# Reading an antibody interface with threonine dehydratase

The starting design is an antibody Fv that sits against a largely helical surface of threonine dehydratase from Bacillaceae. All structures and binding effects described here are computed predictions, not measurements.

Target sequence: MEYSLYKKDGKFPCDVTVDYENMVFTVRDSDTTGEVFNSASEVAEWIKQHWSVDQFQQPDDYYDLMKHLESSLQEEIKYE

Starting design: VH: QVQLQESGPGLVKPSQTLSLTCSFSGFSISLRDIYSGWIRQPSGKGLEWLAYITGLGEKNYNPSLKSRLTISKDTSKNQVSLKITSVTAADTAVYFCARSLSLGIDYWGQGTLVTVSS VL: DIQMTQSTSSLSASVGDRVTITCRASQRIGGFLAWYQQKPGKAVKLLIYYASYLQSGVPSRFSGSGSGTDYTLTISSLQQEDFATYFCQQDLSYPYTFGQGTKLEIK

The two are predicted to dock like this:
Amino acid sequence: MEYSLYKKDGKFPCDVTVDYENMVFTVRDSDTTGEVFNSASEVAEWIKQHWSVDQFQQPDDYYDLMKHLESSLQEEIKYE
Amino acid sequence: QVQLQESGPGLVKPSQTLSLTCSFSGFSISLRDIYSGWIRQPSGKGLEWLAYITGLGEKNYNPSLKSRLTISKDTSKNQVSLKITSVTAADTAVYFCARSLSLGIDYWGQGTLVTVSS
Amino acid sequence: DIQMTQSTSSLSASVGDRVTITCRASQRIGGFLAWYQQKPGKAVKLLIYYASYLQSGVPSRFSGSGSGTDYTLTISSLQQEDFATYFCQQDLSYPYTFGQGTKLEIK
């Protein structure tokens, strides 16, 4: 999963990557700083603590991101 | 299918250590995305989150109880255990094991009653 | 700690009614709120996660809404099987605290 969304006053998109094939779990914030994680759940936890829906130009993008994260988690667990 | 089953002593005397075990089936507790842990409910009262352990072994405790709680996992048995030291009557509750993927607790055990009594 | 308050401890309604259960957080929780249904002798069931997303297998008559500190669970047409106790929970940060519960009694 790769997902991009725009904060209201951000010059750059926020980027979220969850890739189980390559074990890549990253967030790039609108200030271009990046964070690396060990799981999609850690990505979700970081987003819970650092982002809020009211920061984004389209609130539905934030809701869609959280739904995509949940779907990725459910799909990965299903195949184990 | 996902199943969670608690086991514990039923009755514990004050000042002793309460030990609980949850057996998980249908998924591995070692999955990196899984939070496994414990919630309790004293009789006629609300729910209280106690602790989580991740598939990678990271632990989180309720700060109000942290000095008395120990959560651990046994990956070969697919089990998570909780110990509560120095129990009192206030620790009498139904204890639930739980699974989360960071958004809500999507699976709960049926609960096991533990009574602390002399 | 974030405290969750369900100001109504008990609520009576009839089959077919629209029911609303409220939950208030002591600080903003960014929508990181779940709703659970508890029935005697059954496992607790997740209904709603992230304030408004319906858990798989939950009937569409259940919905969640709210933002900031104020959240609601709505049952659009109450059914006989909806007699239960309902809990909210914030899952923004540990300790992941619960509301005291609202017992729904069907008239």

Numbering is sequential along each chain. Binder residues are marked heavy or light, and all others belong to the target.

CDR-H1 lies against the target's Asn38 to Ser41 stretch, while CDR-H3 meets the helix bearing Glu70, Leu73 and Ile77. Aromatic side chains of the light chain cover target Lys48, Tyr62, Tyr63, Met66 and Lys67.

## The heavy-chain loops

Problem: Heavy Leu31, in CDR-H1, rests against target Glu80. How would heavy L31N change the interaction?

Solution: It would greatly strengthen the predicted interaction, and the substitution is carried forward. The asparagine only grazes Ile77 and Glu80, but a polar group may suit this charged edge better. In CDR-H3, heavy Ser102 gives up side-chain hydrogen bonds to Glu45 and Lys48, and both it and the heavy Leu103 backbone now bond to Glu70.

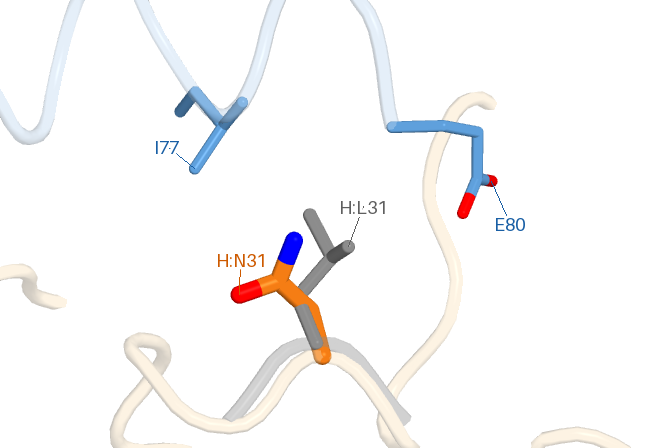
Heavy L31N beside target Ile77 and Glu80, with the old side chain gray, the new one orange and target residues blue. These views use one predicted model apiece and draw its polar contacts as dashes; the text counts only contacts that most of the models share.

Problem: Heavy Leu56 in CDR-H2 touches Asn38, and heavy Leu103 in CDR-H3 lies against Glu70, bonding to it through the backbone. Is binding better after heavy L56H/L103Q, or not?

Solution: It is predicted to be far worse, so both leucines stay. The histidine hydrogen-bonds to Glu42 and the glutamine to Glu70, but the pose shifts. Heavy Asp33 loses Tyr20 and approaches the like-charged Glu76, which may outweigh the new bonds. Neither substitution can be blamed alone.

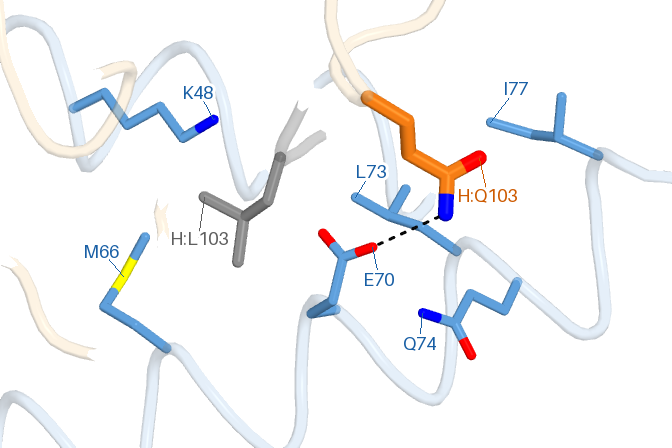
Heavy L103Q with target Glu70, Leu73 and their neighbours.

Problem: Heavy Arg32 in CDR-H1 contacts Met23 and Ser39 and hydrogen-bonds to the Asn38 backbone. What happens when the binder carries heavy R32D?

Solution: Predicted binding deteriorates sharply, and arginine stays. Aspartate keeps only a backbone hydrogen bond to Ser39. The lost contacts may matter less than the added negative charge, placed beside heavy Asp33 and facing an acidic target.

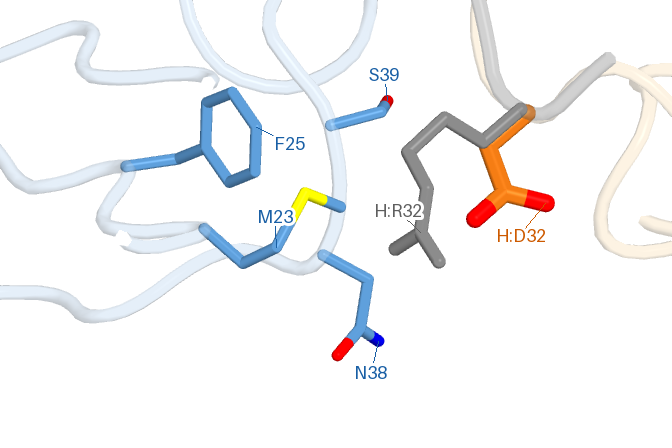
Heavy R32D with target Met23, Phe25, Asn38 and Ser39.

## CDR-H3 and its surroundings

Problem: Heavy Asn31 grazes Ile77 and Glu80, while heavy Leu101 in CDR-H3 nestles against Leu73, Gln74 and Ile77. What does heavy N31A/L101H do to affinity?

Solution: It greatly reduces predicted affinity, and the pair is dropped. The binder cannot be placed reliably, so its new contacts are unknown. A polar histidine plausibly suits the hydrophobic patch poorly, though the alanine may contribute.

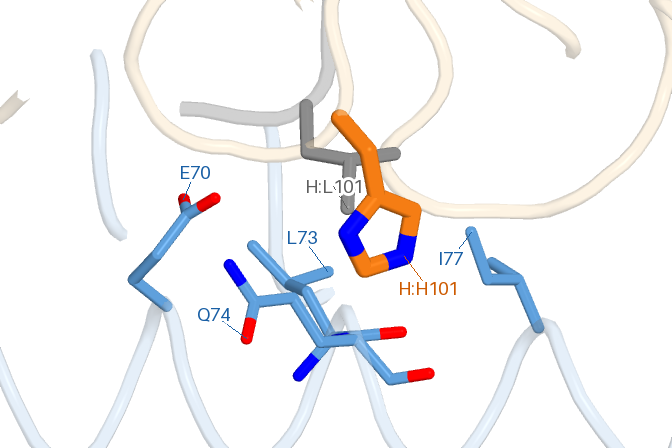
Heavy L101H laid onto the earlier design's pose, with target Glu70, Leu73, Gln74 and Ile77.

Problem: Heavy Leu101 covers that same patch, and light Tyr53 in CDR-L2 leans on Lys67. Can heavy L101F/light Y53Q out-bind the best design so far?

Solution: No, it falls far short in the prediction and is set aside. Again no dependable pose emerges. Phenylalanine may be too bulky, or Lys67 may need its aromatic partner, but the effects cannot be separated.

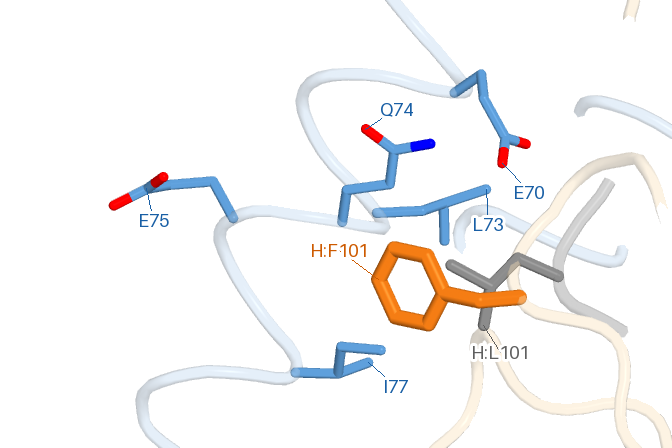
Heavy L101F laid onto the earlier design's pose, near target Leu73, Gln74 and Ile77.

Problem: Heavy Arg99, at the base of CDR-H3, only brushes Ile77. How would heavy R99L change the interaction?

Solution: It would weaken the modelled interaction, so arginine remains. Leucine makes no lasting target contact, and the binder sits differently. The arginine may support the loop's shape or offset the target's negative charge; its direct contacts explain little.

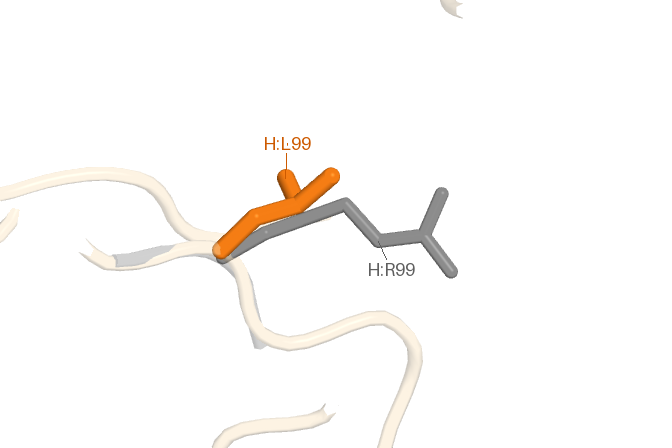
Heavy R99L with the old binder laid onto the new pose, and no target residue near enough to draw.

Problem: Heavy Ser102 in CDR-H3 hydrogen-bonds to Glu70 through its hydroxyl, and to Lys48 and Glu70 through its backbone. Is binding better after heavy S102I, or not?

Solution: Better, yes, by prediction, and the substitution is kept. Isoleucine preserves both backbone bonds and settles against Ala44, Leu69 and Leu73, probably filling a hydrophobic recess that serine leaves open. Heavy Asp33 also gains a hydrogen bond to Ser41.

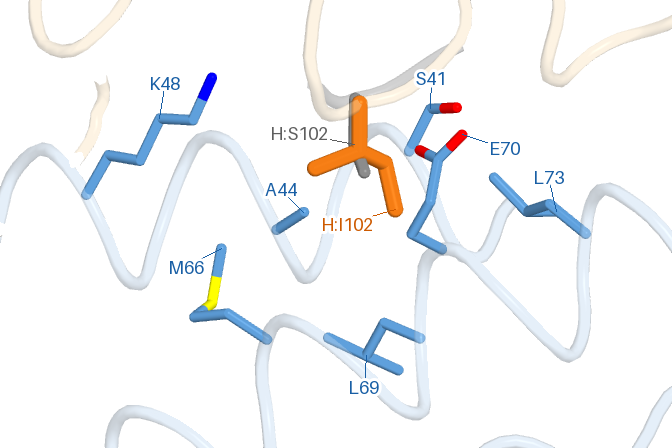
Heavy S102I among target Ala44, Lys48, Leu69, Glu70 and Leu73.

Problem: Heavy Asp33 in CDR-H1 hydrogen-bonds to Tyr20, Ser41 and the backbone of Ala40 and Ser41. Heavy Leu101 touches Glu70, Leu73, Gln74 and Ile77. What happens with heavy D33R/L101I?

Solution: Computed binding deteriorates greatly, and neither is kept. Arginine forms salt bridges with Glu76 and Glu80 but abandons the aspartate's hydrogen bonds. Isoleucine retains the leucine's partners, so the lost network is the likelier cause, although neither change is tested alone.

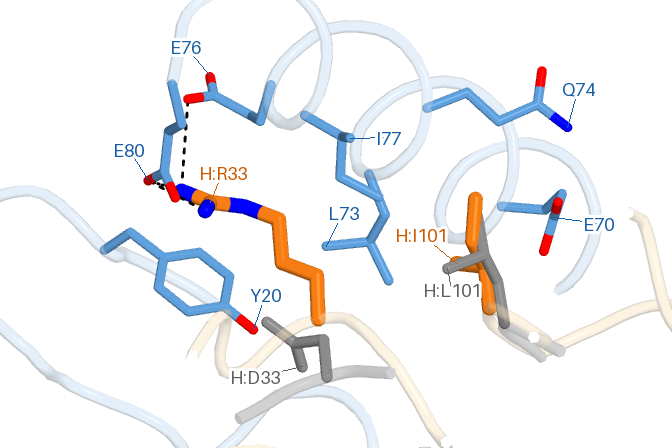
Heavy D33R/L101I with target Tyr20, Leu73, Glu76, Ile77 and Glu80.

## Light-chain contacts and the heavy loops

Problem: Light Tyr50 in CDR-L2 lies over Tyr63, Met66 and Lys67. What does light Y50F do to affinity?

Solution: It leaves predicted affinity about the same, and tyrosine stays. Phenylalanine loses Lys67 but still covers Tyr63 and Met66, suggesting that the ring matters more than the hydroxyl.

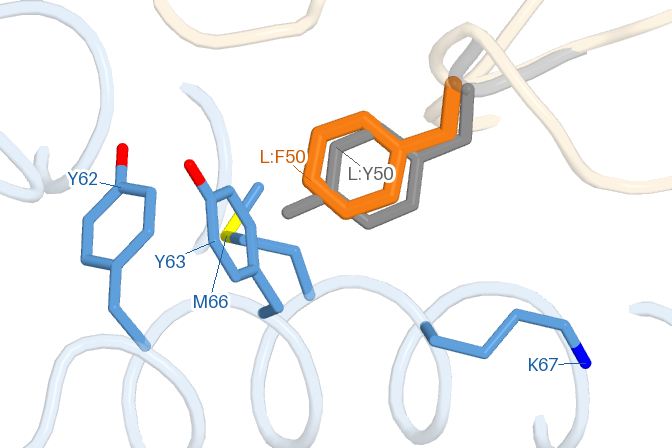
Light Y50F with target Tyr62, Tyr63, Met66 and Lys67.

Problem: Heavy Glu58 in CDR-H2 sits near the like-charged Glu42, and light Gly30 in CDR-L1 scarcely reaches Val53 and Tyr63. Can heavy E58T/light G30D out-bind the best design so far?

Solution: Yes, it is predicted to, and both are carried forward. Threonine just brushes Glu42, while aspartate contacts Val53 and hydrogen-bonds to its backbone. Heavy Tyr35 also gains a bond to Glu45. Relieved repulsion, the added contacts or both could account for the gain.

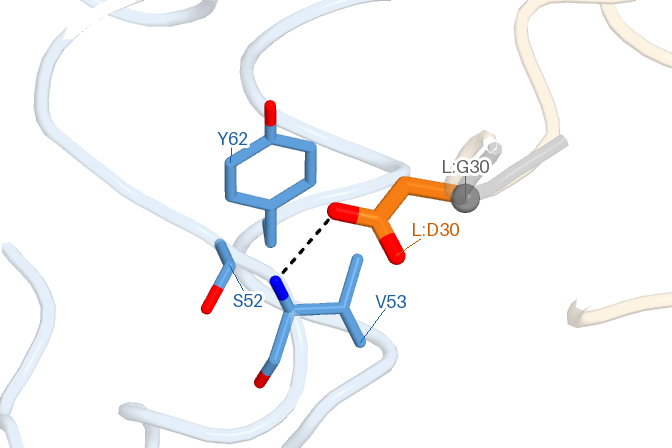
Light G30D with target Ser52, Val53 and Tyr62.

Problem: Heavy Leu103 meets Glu70 through packing and a backbone hydrogen bond, and light Tyr50 covers Tyr63 and Met66. How would heavy L103V/light Y50S change the interaction?

Solution: It would be expected to weaken it, so the pair is dropped. Valine touches Glu70 without the bond, serine has no steady partner, and light Asp30 loses its bond to Val53. Removing the ring is a plausible cost, though valine may share responsibility.

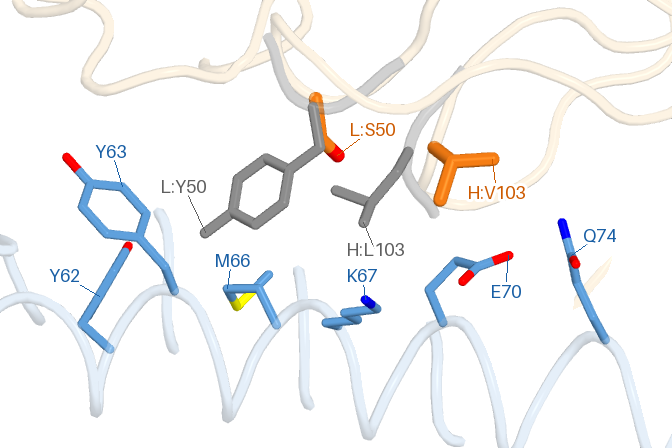
Heavy L103V/light Y50S with target Tyr63, Met66, Lys67 and Glu70.

Problem: Heavy Asp33 bonds to Tyr20, Ala40 and Ser41, while light Tyr50 rests on Tyr63 and Met66. Is binding better after heavy D33E/light Y50F, or not?

Solution: Not better; predicted binding is essentially unchanged, and neither is adopted. Glutamate reproduces the hydrogen bonds and also reaches Ser39 and Ile77, while phenylalanine keeps the ring contacts. The site around Ser41 apparently accepts a carboxylate on either length of side chain.

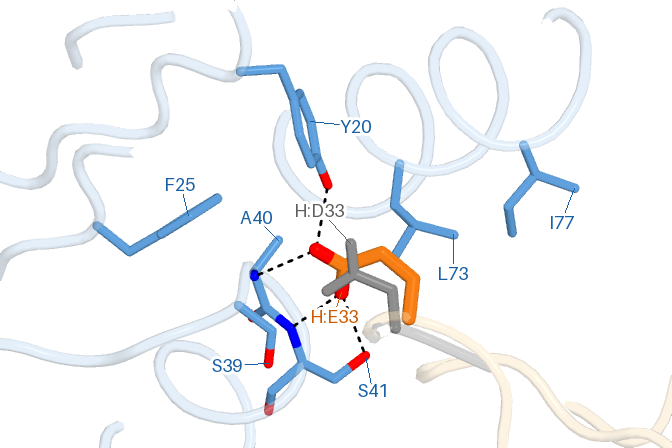
Heavy D33E with target Tyr20, Ser39, Ala40, Ser41 and Ile77.

## Around the target's Asn38 to Glu45 stretch

Problem: Heavy Arg32 touches Met23 and Ser39 and bonds to the Asn38 backbone. What happens when the binder carries heavy R32P?

Solution: Predicted binding stays roughly level, and arginine is retained. Proline lies against Ser39 and makes a backbone hydrogen bond to it. The arginine's reach to Met23 therefore seems dispensable.

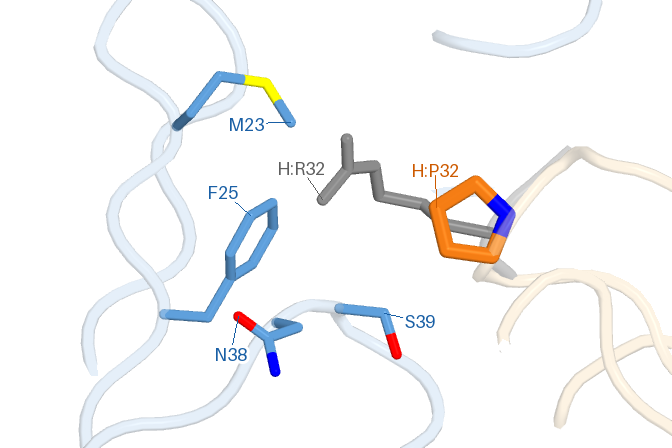
Heavy R32P with target Met23, Phe25, Asn38 and Ser39.

Problem: Starting from those same arginine contacts with Met23, Asn38 and Ser39, what does heavy R32N do to affinity?

Solution: It leaves computed affinity much as it is, so the best design so far stands. Asparagine keeps the bond to the Asn38 backbone. Two tolerated neutral residues point to charge as the trouble with aspartate, although that comparison involves an earlier design.

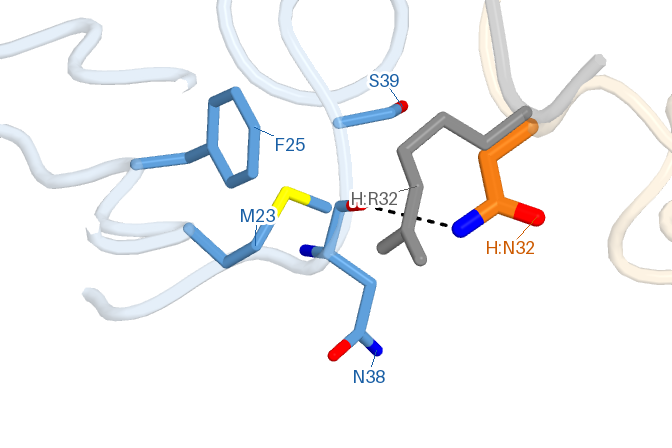
Heavy R32N with target Met23, Phe25, Asn38 and Ser39.

Problem: Heavy Ile102 now sits among Ala40, Ser41, Ala44, Leu69, Glu70 and Leu73. Can heavy I102K out-bind the best design so far?

Solution: No, it is predicted to fall far short, and isoleucine stays. Lysine occupies much the same recess and hydrogen-bonds to the backbone of Met66 and Leu69, probably too little compensation for burying a charge. Heavy Asp33 also loses packing against Tyr20 and Ala40.

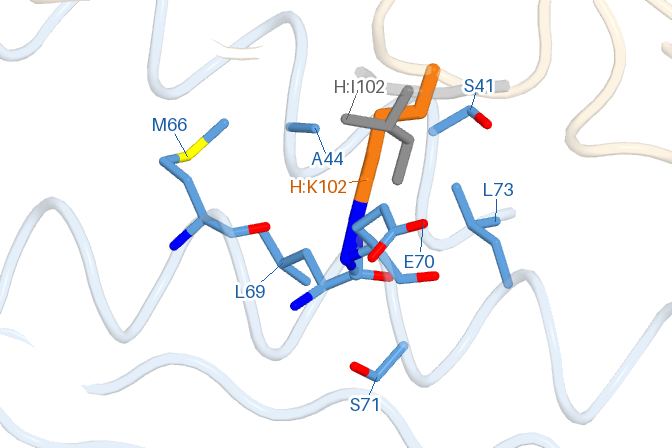
Heavy I102K among target Ala44, Met66, Leu69, Glu70 and Leu73.

Problem: Heavy Tyr35 in CDR-H1 lies against Ser41 and Glu45, hydrogen-bonding to the latter. How would heavy Y35F change the interaction?

Solution: The prediction shows little change, and tyrosine remains. Phenylalanine keeps both packing contacts without the bond, which may add little because water can satisfy the glutamate instead.

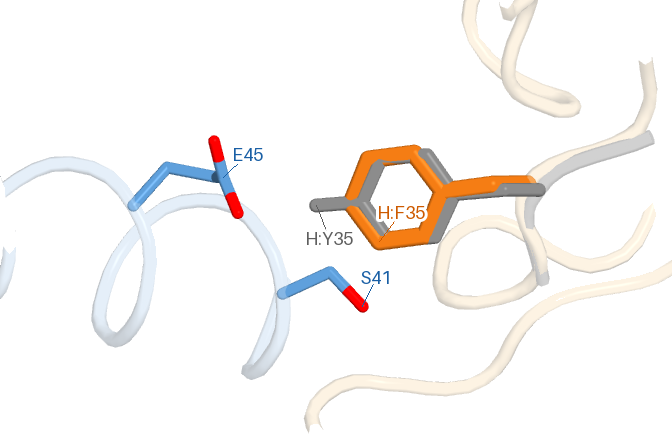
Heavy Y35F with target Ser41 and Glu45.

Problem: Heavy Leu56 in CDR-H2 rests on Asn38. Is binding better after heavy L56S, or not?

Solution: Not better; modelled binding is about the same, and leucine stays. Serine leaves Asn38 and only skims Glu42, suggesting that the leucine's contact contributes little.

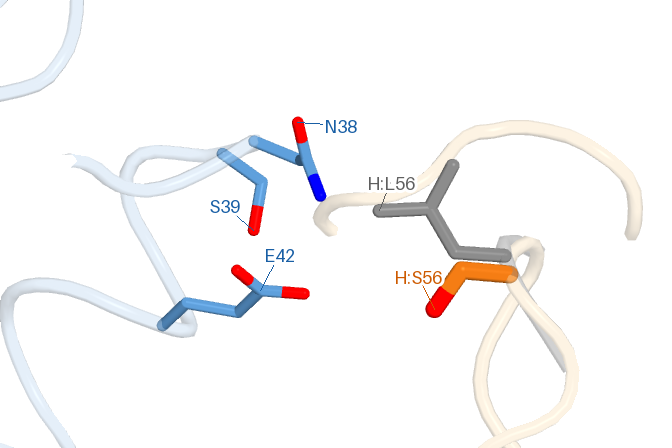
Heavy L56S with target Asn38, Ser39 and Glu42.

## What the target wants from a binder

The best design overall carries heavy L31N/E58T/S102I and light G30D. It is predicted to bind far better than the start, with a confidently modelled interface.

Final design: VH: QVQLQESGPGLVKPSQTLSLTCSFSGFSISNRDIYSGWIRQPSGKGLEWLAYITGLGTKNYNPSLKSRLTISKDTSKNQVSLKITSVTAADTAVYFCARSLILGIDYWGQGTLVTVSS VL: DIQMTQSTSSLSASVGDRVTITCRASQRIDGFLAWYQQKPGKAVKLLIYYASYLQSGVPSRFSGSGSGTDYTLTISSLQQEDFATYFCQQDLSYPYTFGQGTKLEIK

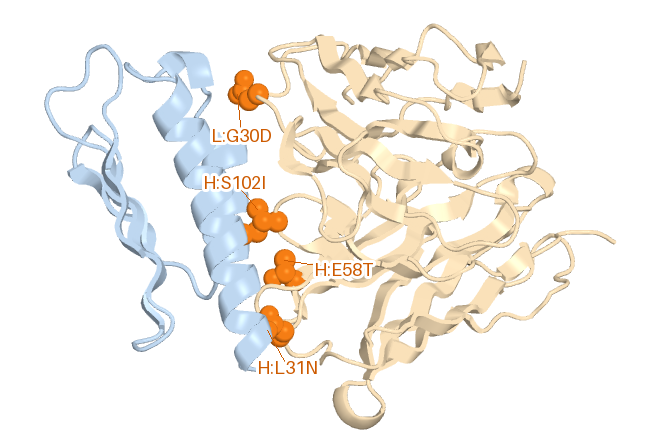
The final complex, with the target pale blue, the binder pale orange and side chains that differ from the start as orange spheres.

The predictions favor an aliphatic CDR-H3, with heavy Ile102 between target Ala44, Leu69 and Leu73. Heavy Leu101 and Leu103 appear worth keeping beside it, though that evidence comes from paired substitutions. A carboxylate at heavy 33, aspartate or glutamate, supplies the hydrogen bonds to Tyr20, Ala40 and Ser41. Aromatic rings suit heavy 35 and light 50, with or without a hydroxyl.

At the edges, the predictions favor asparagine over leucine at heavy 31, and heavy Thr58 together with light Asp30. Heavy 32 accepts arginine, proline or asparagine, and heavy 56 accepts leucine or serine. The predictions argue against aspartate at heavy 32, lysine at heavy 102, leucine in place of heavy Arg99, and combinations that remove the heavy 33 carboxylate or the light 50 ring.